Substitutions in an antibody Fv against a DUF2750 domain-containing protein

The starting design was an antibody Fv modelled against a DUF2750 domain-containing protein from Pseudomonadota, sitting mainly across a helical stretch of the target. All structures and changes in binding here were computed, not measured.

Target sequence: MTSQSALSDNEEQNYELFLQQVQASGQVWGLHGKEGWALCESIEFEDTEVFPFWSQEDFAAAMCTEEWSIYEPKAISLEDFLTEWLPGIHEDDALVGPNWDTELTGLEIEPADLAKALAPDA

Starting Fv: VH: QVQLVESGGGLVQPGRSLRLSCAASGFTFDKYNMHWVRQVPGKGLEWVSGINSLTLSTVYADFVKGRFTIARDNAKNSLFLQMNSLRAEDTALYYCAKRVFDLVRTKPYMDVWGQGTTVTVSS VL: AIQMTQSPSSLSASVGDRVTITCRTSQTDGYSLNWYQQKPGKAPKLLIYDASNLQSGVPSRFSGSGYGTDFTLTISSLQPEDFATYFCQQGKLLIAAFGQGTKVEIK

Numbering is sequential along each chain, and residues not marked heavy or light belong to the target. CDR-L3 faced the acidic Glu79, Asp80 and Glu84. CDR-H3 covered Trp85 and its neighbours, CDR-H2 lay against Leu86, Pro87 and a second helix, and CDR-H1 reached from Thr83 to Asp93.

Now, when it came to the first mutant, heavy Leu54Asn, Thr55Asn and Leu103Pro, predicted binding got far worse. It could not be placed reliably on the target. Heavy Leu54 had rested against Leu86, Pro87, His90, Pro111, Ala112 and Ala115, heavy Thr55 against Leu82 and Ala119, and heavy Leu103 against Phe51, Trp85, Gly88, Ile89 and Asp92. Polar amides probably suited this largely hydrophobic surface poorly, and proline may have distorted CDR-H3. The starting design remained the current lead.

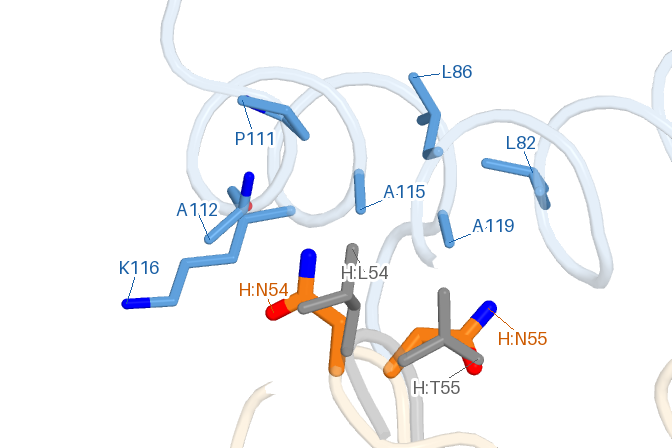
Heavy Leu54Asn and Thr55Asn laid onto the earlier pose near Leu82, Leu86 and Ala115, with old side chains gray, new ones orange and target residues blue. Only one of the repeated predictions is pictured each time, with dashes for its possible hydrogen bonds; the text follows the consensus of the predictions, so the two can differ.

In the light Leu93Arg variant, the predicted interaction with the target was strengthened. Leucine had lain against Glu79, Asp80 and Thr83 without offering a charge. Arginine formed salt bridges with both acids and kept the Thr83 contact and the backbone hydrogen bond to Glu84. Meanwhile, heavy Arg99 traded its Glu84 salt bridge for a hydrogen bond to the Thr83 backbone. A long cationic side chain evidently suited this acidic patch, and the mutant became the current lead.

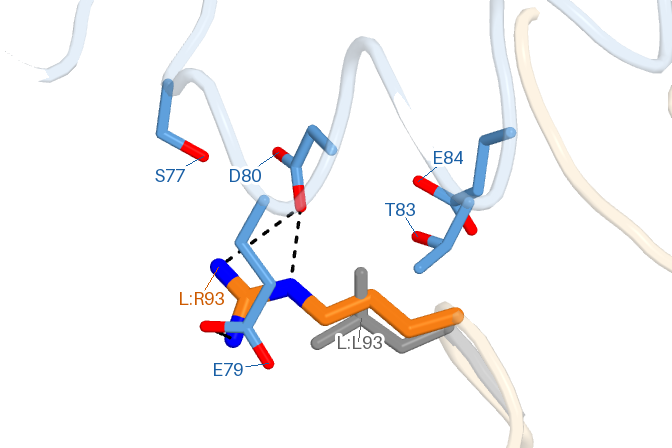
Light Leu93Arg among Ser77, Glu79, Asp80, Thr83 and Glu84.

Following heavy Asp30Gly, heavy Leu103Met and light Lys92Arg, predicted binding was enhanced. Heavy position 30 only grazed His90 before and after. Heavy Met103 kept the contacts with Phe51, Trp85, Gly88 and Ile89 but no longer touched Asp92. Light Arg92 preserved the Asp80 salt bridge, and light Arg93 gained a hydrogen bond to Ser77. Removing a negative charge near an acidic target may have helped, as may methionine's flexibility, but no substitution could be credited alone. All three were carried forward in the current lead.

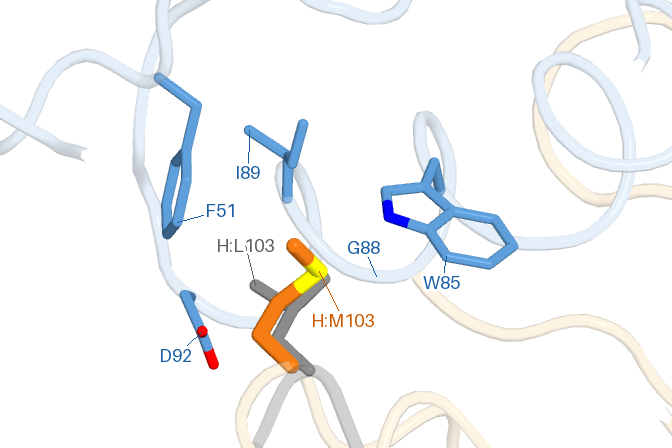
Heavy Leu103Met beside Phe51, Trp85, Gly88, Ile89 and Asp92.

Heavy Ser53Asp with light Arg93Pro and Leu94Tyr appeared to impair predicted binding severely. No dependable binding mode emerged. Proline could supply neither the salt bridges of light Arg93 nor a backbone NH. Tyrosine added bulk where light Leu94 had met Thr83, and aspartate added charge where heavy Ser53 had skimmed Pro87. Any of these could have contributed, and none was kept.

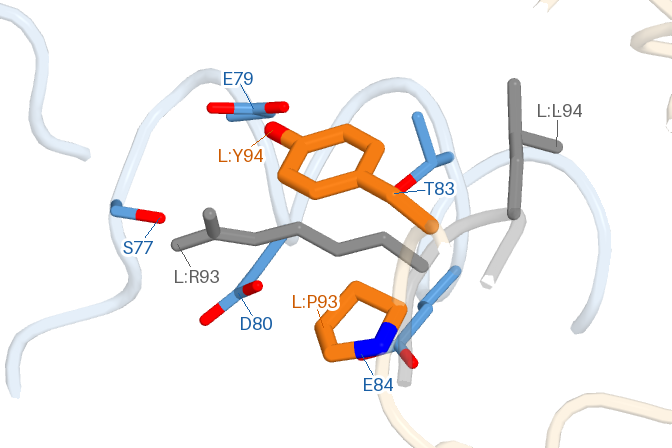
Light Arg93Pro and Leu94Tyr laid onto the earlier pose near Glu79, Asp80, Thr83 and Glu84.

The computed call for heavy Asn33Ser was that binding was down. Asparagine had hydrogen-bonded to the Thr83 backbone and leaned on Pro87, whereas serine made no lasting contact, probably because it was too short. Heavy Asn52 picked up a bond to that backbone and heavy Arg99 regained Glu84, but heavy Lys31 lost Glu91 and heavy Thr55 lost Ala115 and Ala119. The asparagine stayed.

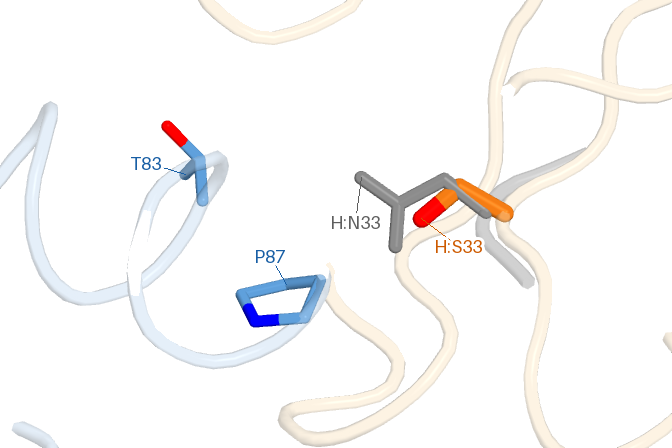
Heavy Asn33Ser next to Thr83 and Pro87.

When it came to heavy Gly30Ser, Asn33Gly and Thr106Tyr, predicted binding got much worse. The modelled placement was uncertain. Heavy position 30 had been marginal to the interface, but glycine at heavy 33 removed the side chain that reached Thr83. Tyrosine may also have been too large where heavy Thr106 had nestled against Trp37 and Trp85. The current lead was unchanged.

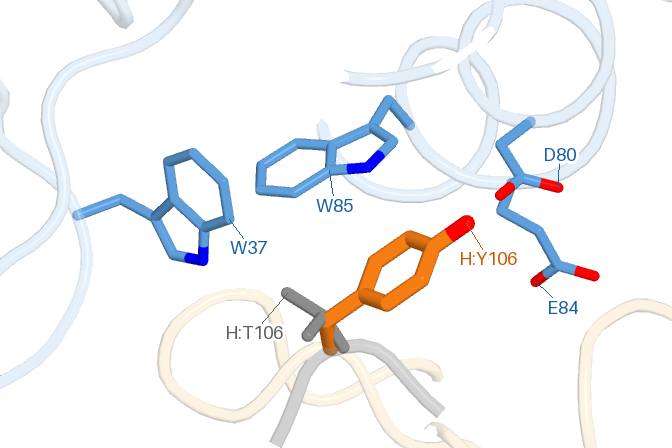
Heavy Thr106Tyr with Trp37, Asp80, Glu84 and Trp85.

In the heavy Thr55Tyr variant, the modelled interaction was greatly weakened. In the current lead, threonine sat against Ala115 and Ala119. Tyrosine instead touched Ala122, the target's last residue, and light Leu94 lost its contact with Thr83. The ring presumably could not fit where the compact threonine had, and it was dropped.

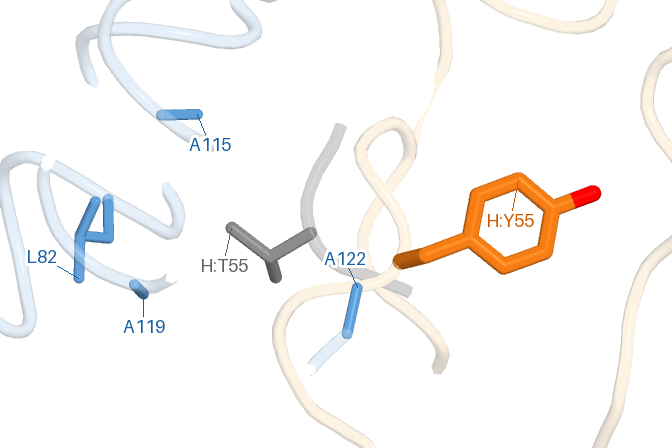
Heavy Thr55Tyr near Leu82, Ala115, Ala119 and Ala122.

Following heavy Leu54Tyr, heavy Phe101Val and light Arg92Ala, predicted binding was sharply reduced. The mutant found no convincing position on the target. Tyrosine may have crowded the space that heavy Leu54 filled between the helices. Valine removed the ring that heavy Phe101 had laid over Glu84, Trp85 and Gly88, and alanine could not replace the salt bridge from light Arg92 to Asp80. The blame could not be divided, and the current lead stood.

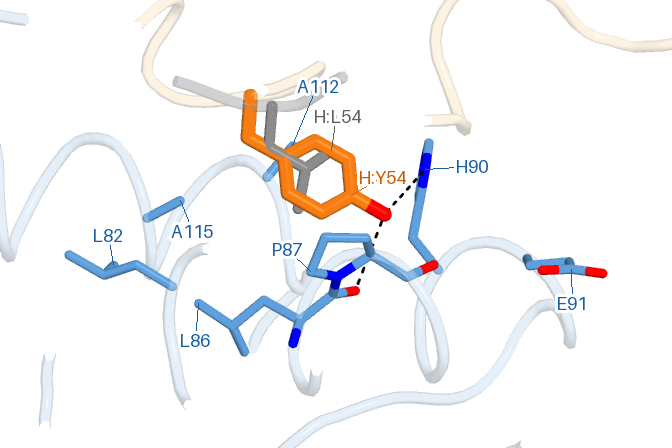
Heavy Leu54Tyr among Leu86, Pro87, His90, Ala112 and Ala115.

Heavy Arg99Ile, heavy Phe101Thr and light Leu94Val appeared to impair computed binding badly. Again the complex could not be modelled with confidence. Isoleucine had no side-chain donor to replace the bond from heavy Arg99 to the Thr83 backbone. Threonine offered far less surface than phenylalanine for covering Gly88, a spot left open by glycine's lack of a side chain, and valine shortened the light-chain reach toward Thr83. None was retained.

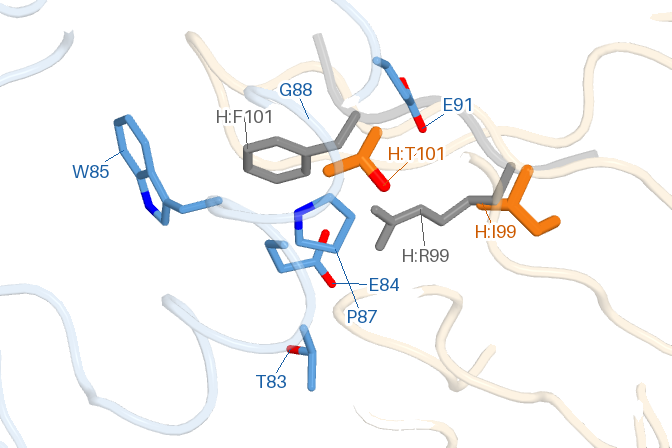
Heavy Phe101Thr and Arg99Ile along Thr83, Glu84, Trp85, Gly88 and Glu91.

For heavy Tyr32Phe, heavy Leu54Ser and light Arg93Lys, the predicted call was that binding was far down. There was no trustworthy pose to inspect. Heavy Tyr32, which had touched Glu91, lost only its hydroxyl, while serine gave up most of the hydrophobic bulk at heavy 54. Lysine kept the charge at light 93 but lacked the broad guanidinium group that had probably linked Ser77, Glu79 and Asp80. The current lead was kept.

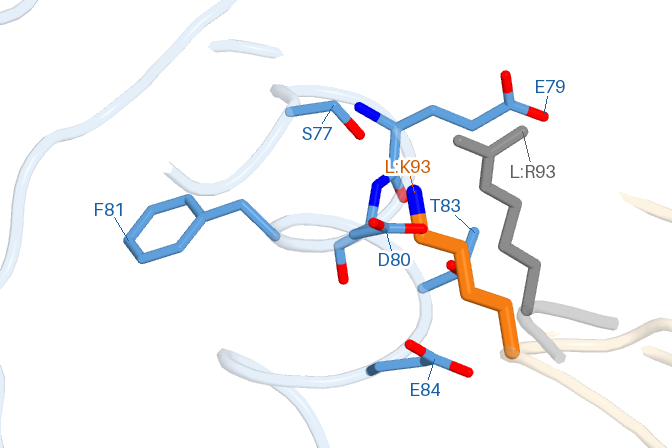
Light Arg93Lys laid onto the earlier pose near Ser77, Glu79, Asp80 and Glu84.

Now, with heavy Gly30Arg, heavy Leu54Val and light Arg93Thr, predicted binding got far worse. Heavy Arg30 still only brushed His90. The shorter heavy Val54 lost Pro111 and Ala115. Light Thr93 still touched Glu79 and kept the backbone bond to Glu84, but lost the salt bridges, Ser77 and Thr83. Heavy Thr55 and Arg99 also lost their contacts, although heavy Thr106 gained a hydrogen bond to Trp37. Shorter side chains at both ends of the site plausibly loosened the fit, and the mutant was set aside.

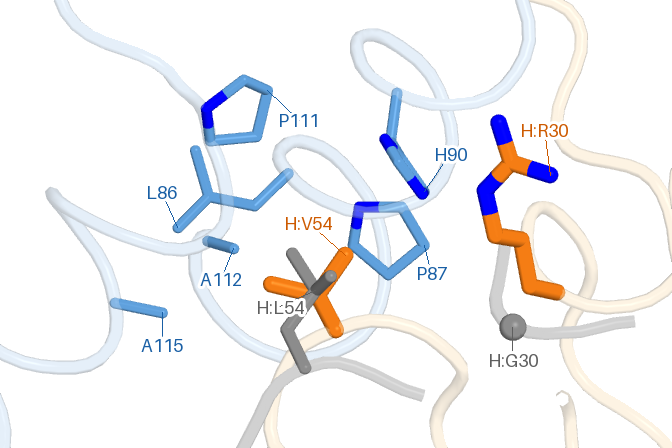
Heavy Leu54Val and Gly30Arg near Leu86, Pro87, His90, Pro111 and Ala115.

In the heavy Lys31Gln, Asn33His and Thr106Ser variant, the predicted interaction was weakened a great deal. Heavy Gln31 replaced the Asp93 salt bridge with hydrogen bonds to Asp93 and the His90 backbone. Heavy His33 kept asparagine's contacts, and heavy Ser106 hydrogen-bonded to Trp37 while still touching Trp85. Heavy Arg99 regained Glu84, but heavy Thr55 and light Leu94 came away from the target. Lost charge pairing and packing may have outweighed the new bonds, though the contacts hardly explained so large a drop. The current lead held.

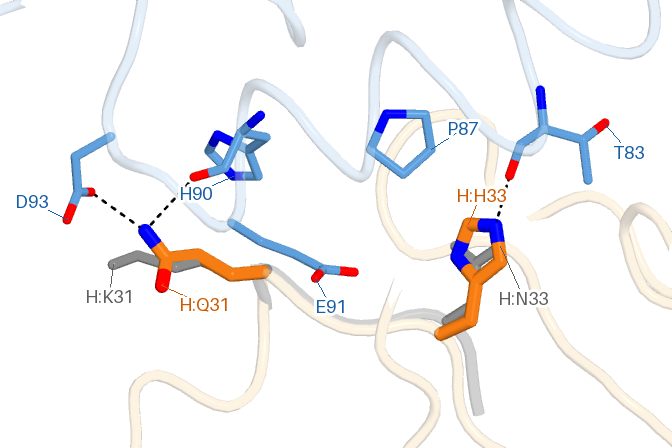
Heavy Lys31Gln and Asn33His with Thr83, Pro87, His90, Glu91 and Asp93.

Following heavy Gly30Asp, heavy Met103Leu and light Arg93Lys, predicted binding was steeply reduced. The heavy substitutions restored the starting residues, with heavy Asp30 grazing His90 and heavy Leu103 touching Asp92 again. Light Lys93 kept the Glu79 salt bridge and Glu84 backbone bond but lost Asp80, Ser77 and Thr83, while heavy Thr55 shifted from Ala115 toward Leu82. This suggested that charge alone was not enough at light 93, although the reversions may have shared the blame. Nothing was carried forward.

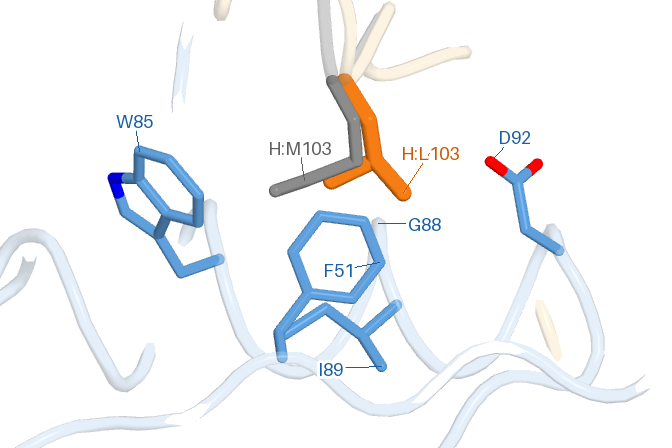
Heavy Met103Leu against Phe51, Trp85, Gly88, Ile89 and Asp92.

Heavy Ser53Gly appeared to impair predicted binding drastically. The mutant had no reliable placement, yet serine had only just reached Pro87, so the contacts did not explain the result. Serine may have helped hold CDR-H2 in the shape that presented heavy Leu54 and Thr55. It was left in place.

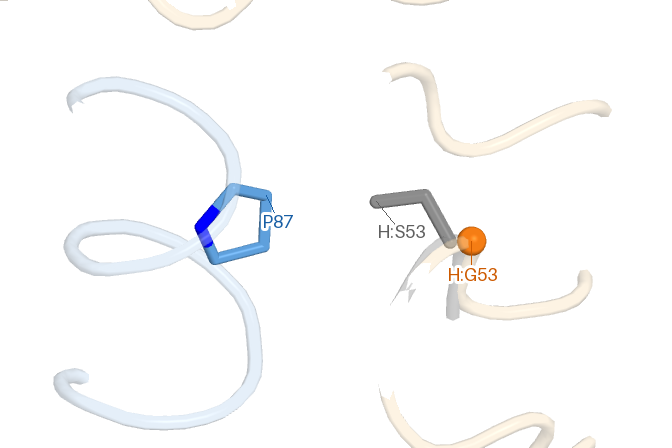
Heavy Ser53Gly beside Pro87.

The best design overall carried heavy Asp30Gly and Leu103Met with light Lys92Arg and Leu93Arg. It was predicted to bind far better than the start, with a confidently modelled interface.

Final Fv: VH: QVQLVESGGGLVQPGRSLRLSCAASGFTFGKYNMHWVRQVPGKGLEWVSGINSLTLSTVYADFVKGRFTIARDNAKNSLFLQMNSLRAEDTALYYCAKRVFDMVRTKPYMDVWGQGTTVTVSS VL: AIQMTQSPSSLSASVGDRVTITCRTSQTDGYSLNWYQQKPGKAPKLLIYDASNLQSGVPSRFSGSGYGTDFTLTISSLQPEDFATYFCQQGRRLIAAFGQGTKVEIK

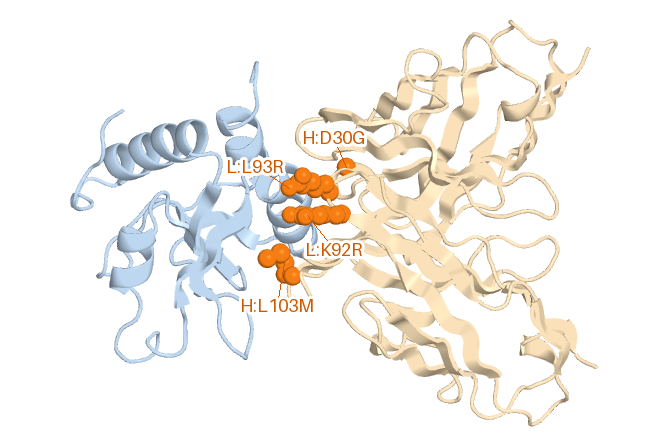
The final complex, with the target pale blue, the binder pale orange and side chains that differ from the start as orange spheres.

For this target, the predictions favored cationic side chains facing the acids: arginine at light 93 for Glu79 and Asp80, which had the clearest support, along with light Arg92 for Asp80 and heavy Lys31 for Asp93. They favored hydrophobic cover from heavy Leu54 between the helices and from heavy Phe101 and Met103 over Trp85 and Gly88, although these positions were only changed in combinations. Heavy Asn33 and Arg99 supplied hydrogen bonds to the Thr83 backbone, with light Leu94 alongside, and compact threonines served at heavy 55 and 106.

Single substitutions argued against serine at heavy 33, glycine at heavy 53 and tyrosine at heavy 55. Less directly, the predictions disfavored proline at heavy 103 or light 93, shrinking heavy 101, replacing heavy Leu54 with polar, shorter or aromatic residues, and exchanging light Arg93 even for lysine.